# Fitting an antibody to a bacterial cupin

Our starting design is an antibody Fv whose heavy chain (HC) and light chain (LC) both rest against a bacterial cupin type-2 domain-containing protein. Every structure and every effect on binding here is computed, not measured.

Target: MKKCVDYFKEAEFLEEALNKVTHIKTEELGSDVYYFKSGQVLDFHRHKSDQIFFVLKGEGTFYLEDQDGNTEQYDVRPGFSMLAPKTVWHKLVNTGSDELIAVQVTYLPTDLEQKK

Starting design: VH: DVQLQESGPSLVKPSQTLSLTCSVTGDSITSSPWSWIRKFPGNRLEYMGYVDYDGDTSYNPSLKSRISITRDTSKNQYYLDLNSVTTEDTATYYCANNLGFYWGQGTLVTVSA VL: DIVLTQSPATLSVTPGNSVSLSCRASQSVSKELHWYQQKSHESPRLLIKFASQSVSGIPSRFSGSGSGTDFTLSINSVETEDFGMYFCQQTFTRRKTFGGGTKLEIK

Structure prediction before any mutation:
Amino acid sequence: MKKCVDYFKEAEFLEEALNKVTHIKTEELGSDVYYFKSGQVLDFHRHKSDQIFFVLKGEGTFYLEDQDGNTEQYDVRPGFSMLAPKTVWHKLVNTGSDELIAVQVTYLPTDLEQKK
Amino acid sequence: DVQLQESGPSLVKPSQTLSLTCSVTGDSITSSPWSWIRKFPGNRLEYMGYVDYDGDTSYNPSLKSRISITRDTSKNQYYLDLNSVTTEDTATYYCANNLGFYWGQGTLVTVSA
Amino acid sequence: DIVLTQSPATLSVTPGNSVSLSCRASQSVSKELHWYQQKSHESPRLLIKFASQSVSGIPSRFSGSGSGTDFTLSINSVETEDFGMYFCQQTFTRRKTFGGGTKLEIK
Repeated sequence: MKKCVDYFKEAEFLEEALNKVTHIKTEELGSDVYYFKSGQVLDFHRHKSDQIFFVLKGEGTFYLEDQDGNTEQYDVRPGFSMLAPKTVWHKLVNTGSDELIAVQVTYLPTDLEQKK
Repeated sequence: DVQLQESGPSLVKPSQTLSLTCSVTGDSITSSPWSWIRKFPGNRLEYMGYVDYDGDTSYNPSLKSRISITRDTSKNQYYLDLNSVTTEDTATYYCANNLGFYWGQGTLVTVSA
Repeated sequence: DIVLTQSPATLSVTPGNSVSLSCRASQSVSKELHWYQQKSHESPRLLIKFASQSVSGIPSRFSGSGSGTDFTLSINSVETEDFGMYFCQQTFTRRKTFGGGTKLEIK
């Protein structure tokens, strides 16, 4: 397990979809980095745990949606931090013309999936 | 090179459960949300719901509790179960990634006695 | 739900002419509107994403414009292979919705 990561040096962007990479994970903390080409989307989803996102490079739009369909929208850029509250749907879109890099940190467990 | 392929019965009797499988190749089903969409006679498209990165689901309220979308990550497949079907559920059923950028070829399911 | 209203319902055109198809949203969807072509017995084919972004493999005669509530798909110099159904879709909200479609047919 890596204890120090250079997200710019490790960056890898995919043609078909965003690239989600887990470099750092413990029993209690998870961290994923997301690499987006222009127009790529981390589509609406939610978790049991709060998550905080940080924008490292590029421009995007961050969305929240509650159970009643009410939405919030934030245009984000490097230096922004975004809260995805537990159980609230969230989406992040690379709305810029260049690459977007965002990292998220959360406490575990986040998954609701059970083995089939 | 993401490819999706629907499979399942083409004929279902009223009151039964419609069950379909979508097989995904070229990507892991945990890397994207995946949806079911249907097209009725008359060309109306209806978004039915999706399963997300972690296996959580979101459904069109018009389907109430009749719909269930599940997945098996070891087979790279996800599934549609639609309970208590009527002739009004006759449609072409598509699997797609949730953004709608990749679609299966569709499978016609007819509900009749 | 966000309602997408497409007009006209049917558009008759002679090949070689240019056309515009309209999609109007009941509330702002920003630029999260996408255009699809569907021919008989085929799955939908993505033409334009995010209102105006080109899609690899789609002829340049297809272009899109608009933001908020009013969106247009333009086809410059329609070819015989372009006849079929055209749908818009919004992905702004979690419950994604489709327009009712425009049928493009030979005049």

Numbering runs sequentially along each chain. Antibody residues carry HC or LC, and unprefixed residues belong to the target.

HC CDR2 follows the target from L42 to H47, with HC Y50 and HC Y53 hydrogen bonding to its backbone. Four salt bridges cross the interface: HC D56 to R46, LC E32 to K91, LC R94 to E65 and LC K96 to D43. LC F50 covers G39 and V41, and LC F92 lies against Y63.

Each trial applies mutations to the best design so far, which we call the template.

## HC CDR2 and the LC loops

Trial 1 combines HC Y53S with LC K96Q and scores far below the template. The tyrosine lies against L42 and H45 and bonds to the D43 backbone, while the lysine pairs with the D43 side chain. The variant has no reliable docking position, plausibly because serine lacks the reach and glutamine the charge.

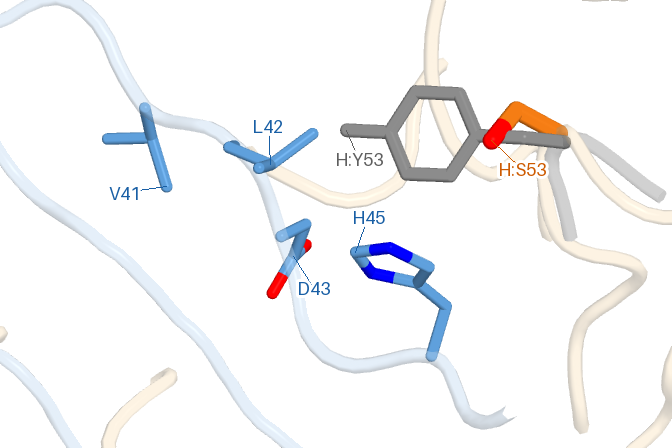
HC Y53S on the template's pose near L42, D43 and H45, with the old side chain gray, the new one orange and target residues blue. The close-ups each come from a single predicted structure, whose polar contacts are dashed; some don't hold up in repeat predictions, and the text doesn't count them.

Trial 2 tries HC Y50G with HC Y53S, for a large predicted loss. Both tyrosines reach the target backbone, at F44 and D43 respectively. With two rings and their hydroxyls gone, the model cannot place the antibody with confidence.

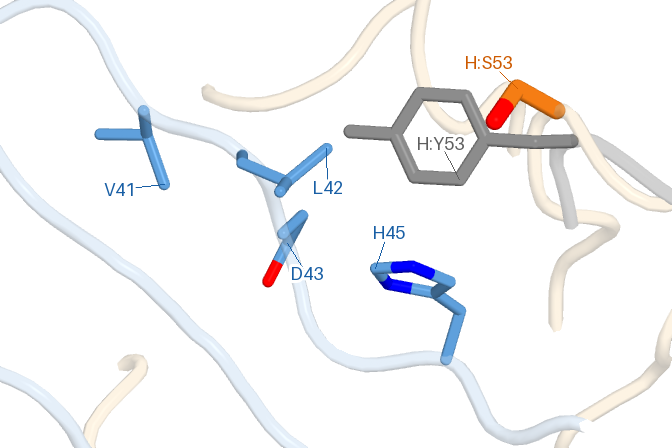
HC Y53S on the template's pose beside V41, L42, D43 and H45.

In trial 3, LC F50I and LC F92M score about level with the template, which stays. Methionine still lies against Y63, but isoleucine only grazes G39 and V93. The antibody shifts, making new contacts with E16, S38 and Q73 while HC D56 leaves L112. These exchanges may roughly cancel.

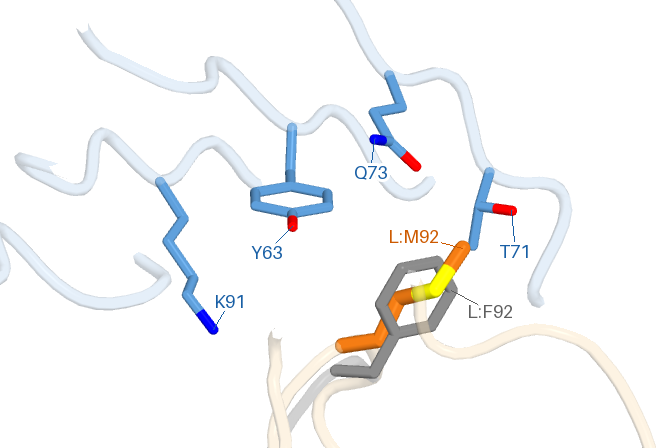
LC F92M among Y63, T71, Q73 and K91.

Trial 4, HC D54T with HC D56N, falls far below the template. HC D54 bonds to H47, though it sits near the like charge of D111, and HC D56 pairs with R46. Neutralizing both leaves the docking uncertain. Any relief near D111 apparently fails to repay what is given up.

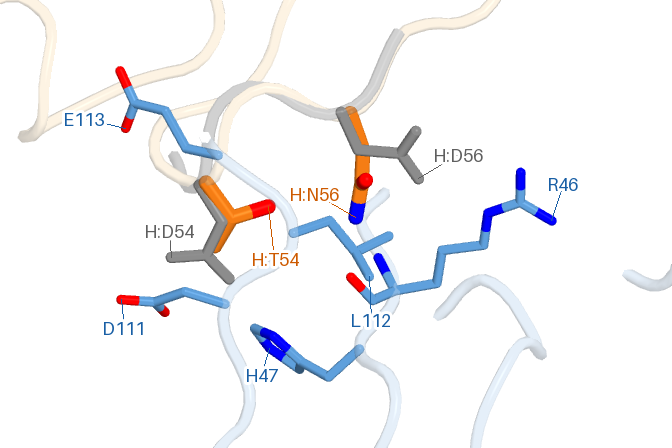
HC D54T and HC D56N on the template's pose near R46, H47, D111 and L112.

Trial 5 brings HC F101K together with LC K96Q, and the predicted loss is large. The phenylalanine has no lasting target contact, whereas LC K96 pairs with D43. No dependable complex emerges. This second loss involving LC K96Q suggests that the salt bridge matters, although the mutation is never tested alone.

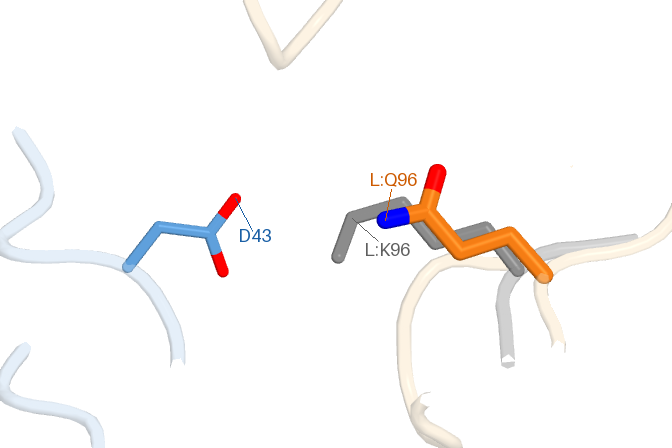
LC K96Q on the template's pose, next to D43.

With HC Y50R and LC R94M, trial 6 scores below the template. The new arginine preserves the bond to the F44 backbone. Methionine still lies against F44 and W89 and keeps a backbone bond to E65, but it cannot form the salt bridge. That missing charge is one likely cost, and HC D56 also loses touch with L112.

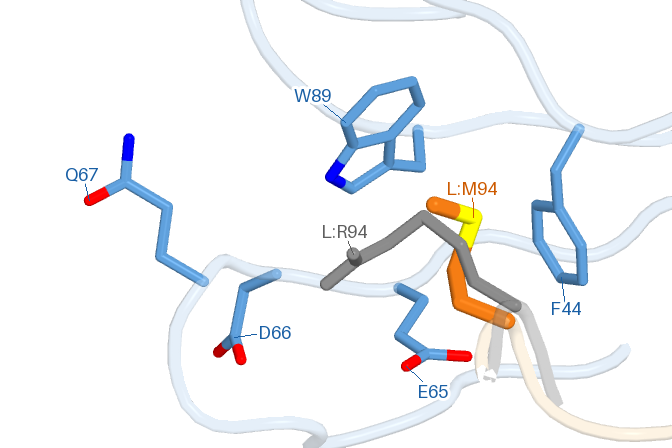
LC R94M beside F44, E65 and W89.

## Around F44 and H47

Trial 7 introduces HC P33N and HC D54E and scores above the template. Proline only brushes D43, whereas asparagine settles against it and bonds to the F44 backbone. Glutamate, one carbon longer than aspartate, trades the H47 hydrogen bond for one to T110 and lies along H47 and D111. HC D52 also gains a bond to the R46 backbone. Better polar reach may explain the gain, and both mutations enter the template.

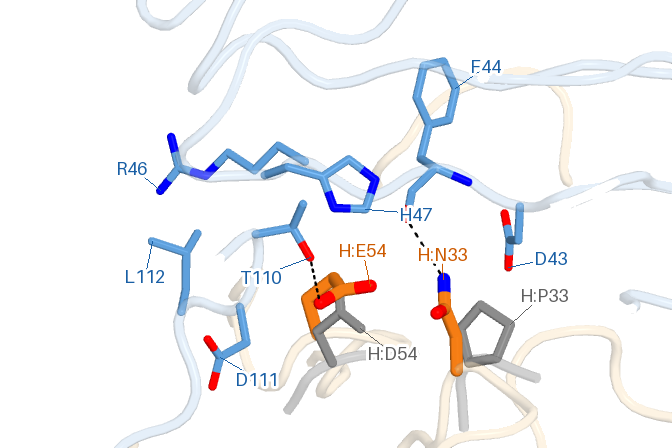
HC P33N and HC D54E with D43, F44, H47, T110 and D111.

In trial 8, HC Y50L and HC E54D bring a large predicted loss. Leucine has no hydroxyl to offer the F44 backbone, and aspartate shortens the side chain that reaches T110. The antibody finds no convincing placement. Since the starting design docks with that aspartate, suspicion leans toward the leucine.

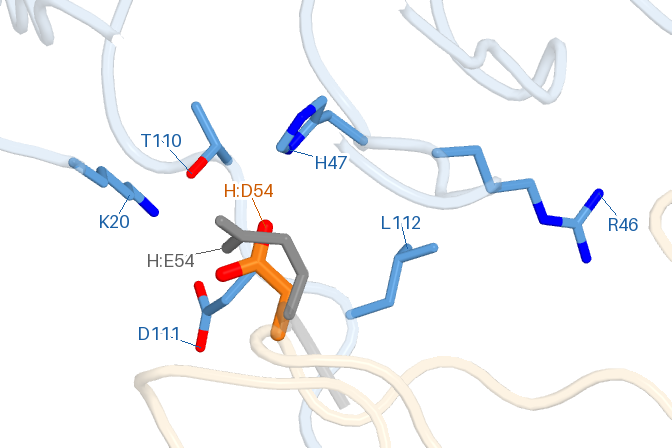
HC E54D on the template's pose near H47, T110 and D111.

Trial 9 pairs LC E32Y with LC R94W and lands far below the template. Neutral aromatics replace the partners of K91 and E65, and the docking becomes unreliable. Two lost salt bridges, perhaps with crowding from the rings, could account for that.

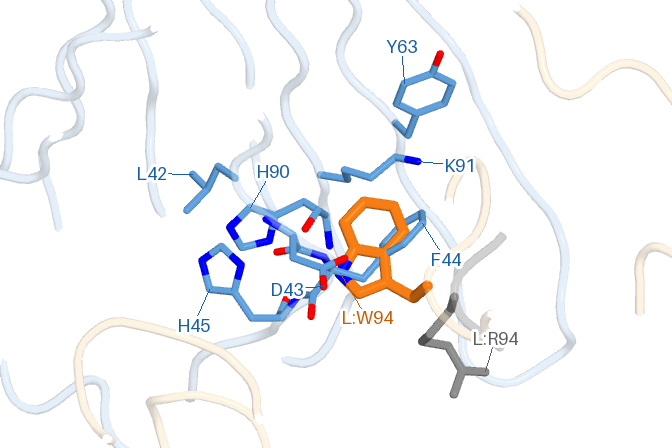
LC R94W on the template's pose near F44, Y63 and K91.

## The G39 patch and the strands around Y63

Trial 10, HC F101G with LC Q53M, yields a predicted gain. Neither residue at HC 101 holds a steady target contact. At LC 53, glutamine skims S38 and G39, while methionine fits against G39 and T95, a surface that may suit its flexible, nonpolar chain. LC S30 now bonds to Q73 and LC E32 to Y63, although the HC loses contacts with D43, R46 and T110. The glycine could contribute indirectly, and we carry both mutations forward.

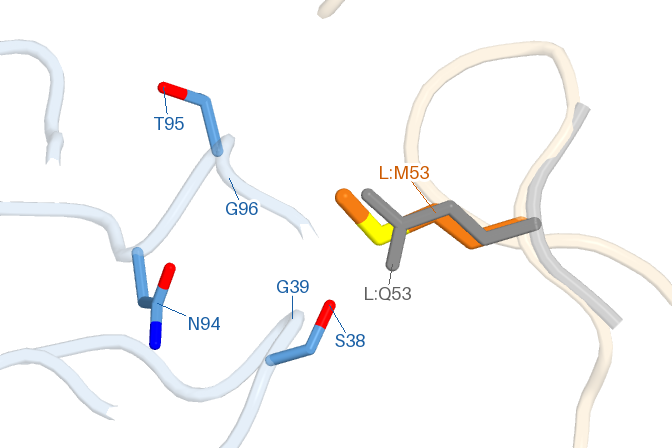
LC Q53M near S38, G39 and T95, with the earlier binder laid onto the new pose.

Trial 11 makes LC M53Q and LC T91G, scoring far below the template. Glutamine again only skims S38 and G39. Glycine keeps the backbone bond to K91, but the antibody shifts and loses contacts with E16, Q73 and Y63. Besides the lost methionine packing, a more flexible LC CDR3 may be to blame.

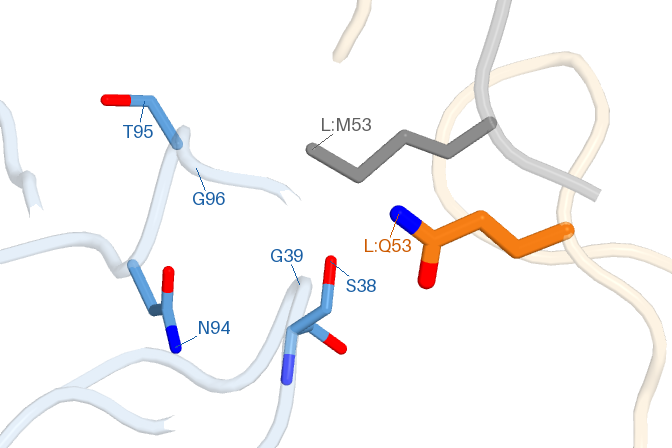
LC M53Q beside S38, G39 and T95.

For trial 12, HC Y50R and LC F92L give a large predicted loss. Leucine keeps Y63 but no longer reaches T71. Arginine retains the F44 bond, yet its neighbors lose their hold: HC N33 on F44, HC D52 on H45 and HC Y53 on the D43 backbone. New contacts with K20 and W89 apparently do not compensate. Preserving one hydrogen bond need not preserve the network around it.

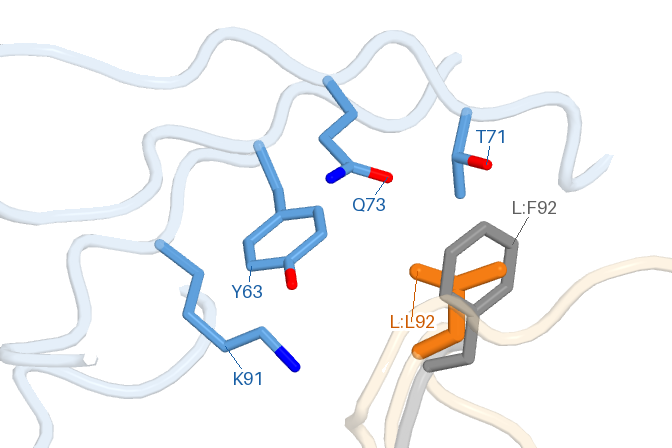
LC F92L with Y63, T71, Q73 and K91.

## HC CDR3 and the rest of the contact surface

Trial 13 changes HC L99S and HC G100N, and it scores above the template. Leucine is by now only grazing G39 and V41, whereas serine gives a hydrogen bond to D43, a natural partner for a hydroxyl. Asparagine reaches A17, where glycine has no steady contact. HC E54 bonds to H47 and T110, and HC V2 gains a backbone bond to E16 as HC Y102 loses one of its bonds there. The pair joins the template, with the credit undivided.

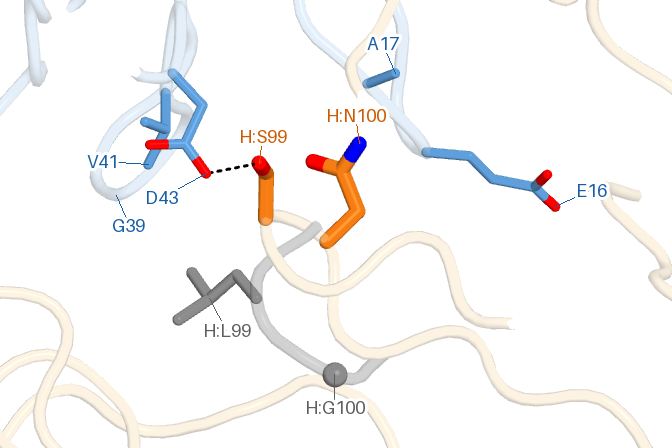
HC L99S and HC G100N among E16, A17, G39, V41 and D43.

In trial 14, LC F50L and LC R94S produce a predicted loss. Leucine keeps G39 and V93 but misses V41. Serine still touches F44 and W89, with a hydrogen bond to E65 in place of the salt bridge. The HC gains contacts with R46 and W89 but gives up bonds to E16, F44 and T110, so the cost may be spread widely.

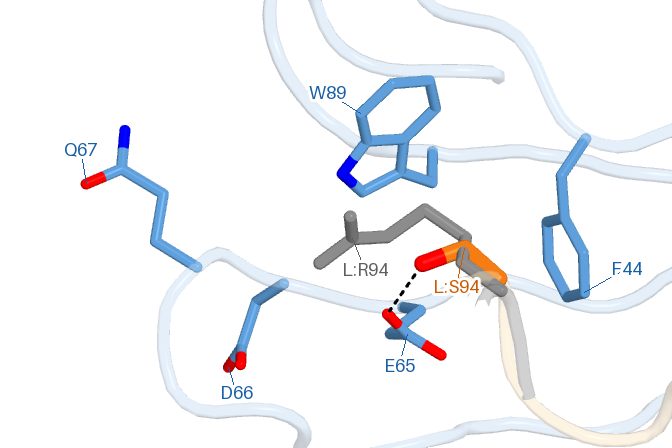
LC R94S near F44, E65 and W89.

Trial 15, HC D52N with HC Y53L, comes in below the template. Asparagine makes only glancing contacts where aspartate rests against H45. Leucine keeps H45 but loses L42 and the bond to the D43 backbone, and HC E54 lets go of H47 and T110. Nonpolar bulk alone seems a poor substitute for the tyrosine.

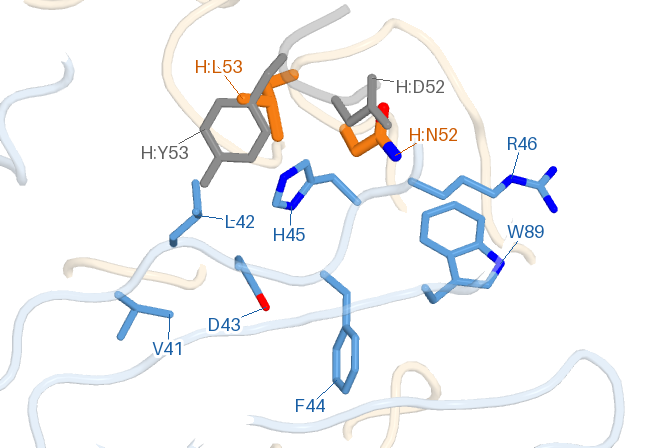
HC D52N and HC Y53L along L42, D43, F44 and H45.

HC Y50K and HC G55Q make up trial 16, which scores below the template. Lysine maintains the bond to the F44 backbone, and glutamine brushes Q114 where glycine brushes E113. These direct contacts explain little, but HC E54 loses its bonds to H47 and T110, hinting at a disturbed loop.

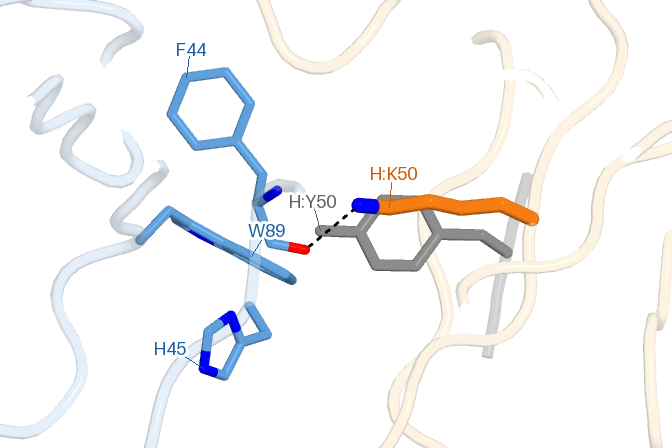
HC Y50K beside F44, H45 and W89.

Trial 17 tests LC F92P with LC R94K, and a large predicted loss follows. Lysine reproduces the arginine's contacts, including the E65 salt bridge. Proline keeps Y63 but loses T71, while contacts from HC V2, HC E54 and HC N100 fall away. Proline may constrain the loop awkwardly, though the contacts do not fully explain so large a drop.

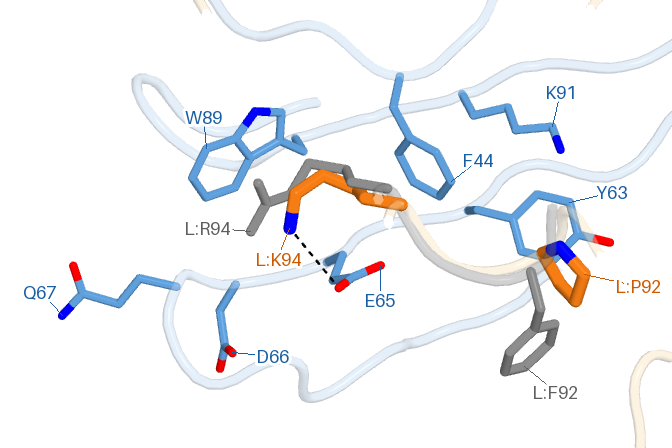
LC F92P and LC R94K with F44, Y63, E65 and W89.

Trial 18 puts in HC S99K and HC Y102K and scores below the template. At HC 99, lysine lies against A17 and gives up the D43 bond. At HC 102, it loses the tyrosine's packing and backbone bond at E16. Both acids are close by, yet neither lysine forms a salt bridge, so opposite charge seems of little use without suitable geometry.

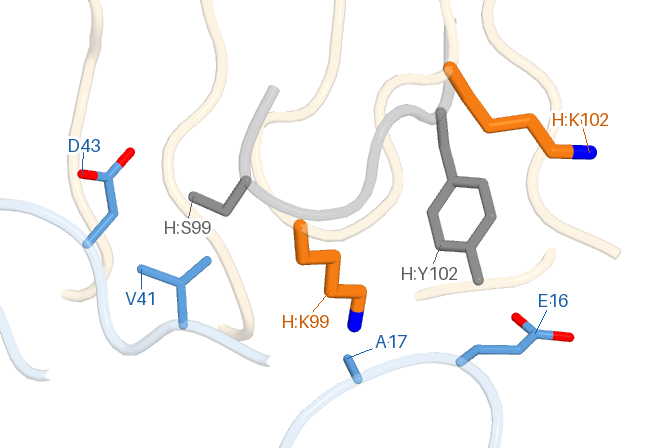
HC S99K and HC Y102K near E16, A17 and D43.

## What this target wants

The best design comes from trial 13 and shows a large predicted gain over the start, with a confidently modelled interface. It carries HC P33N, HC D54E, HC L99S, HC G100N, HC F101G and LC Q53M.

Final design: VH: DVQLQESGPSLVKPSQTLSLTCSVTGDSITSSNWSWIRKFPGNRLEYMGYVDYEGDTSYNPSLKSRISITRDTSKNQYYLDLNSVTTEDTATYYCANNSNGYWGQGTLVTVSA VL: DIVLTQSPATLSVTPGNSVSLSCRASQSVSKELHWYQQKSHESPRLLIKFASMSVSGIPSRFSGSGSGTDFTLSINSVETEDFGMYFCQQTFTRRKTFGGGTKLEIK

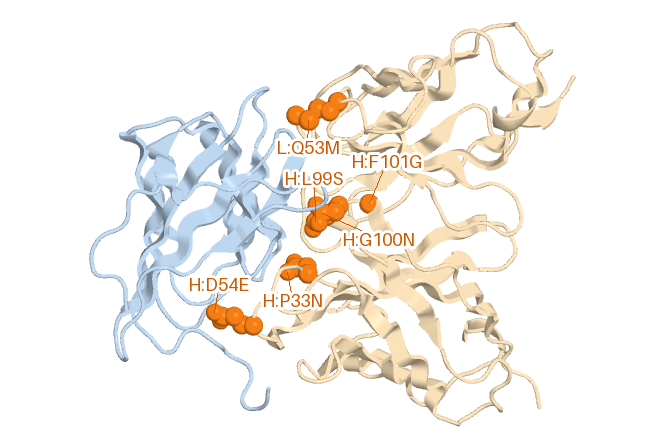
The final complex, with the target pale blue, the binder pale orange and side chains that differ from the start as orange spheres.

Because every trial changes two residues, preferences at single positions are inferences. At the center, the predictions favor hydrogen bond donors facing the backbone of D43 and F44: tyrosines at HC 50 and HC 53, and asparagine at HC 33. The D43 side chain is well served by a small hydroxyl at HC 99 and a lysine at LC 96.

Around that center, they favor matched charges, with HC D56 for R46, LC E32 for K91 and LC R94 for E65. Glutamate at HC 54 supplies the reach for H47 and T110, while HC N100 and HC Y102 meet A17 and E16.

Nonpolar side chains suit the patch formed by G39, V41, V93 and T95, with phenylalanine at LC 50 and methionine at LC 53. Phenylalanine at LC 92 covers Y63 and T71, and a variant with methionine there holds level.

The predictions argue against replacing the HC CDR2 tyrosines, neutralizing the salt bridges, putting glycine at LC 91 or proline at LC 92, and adding lysines simply because an acid is nearby.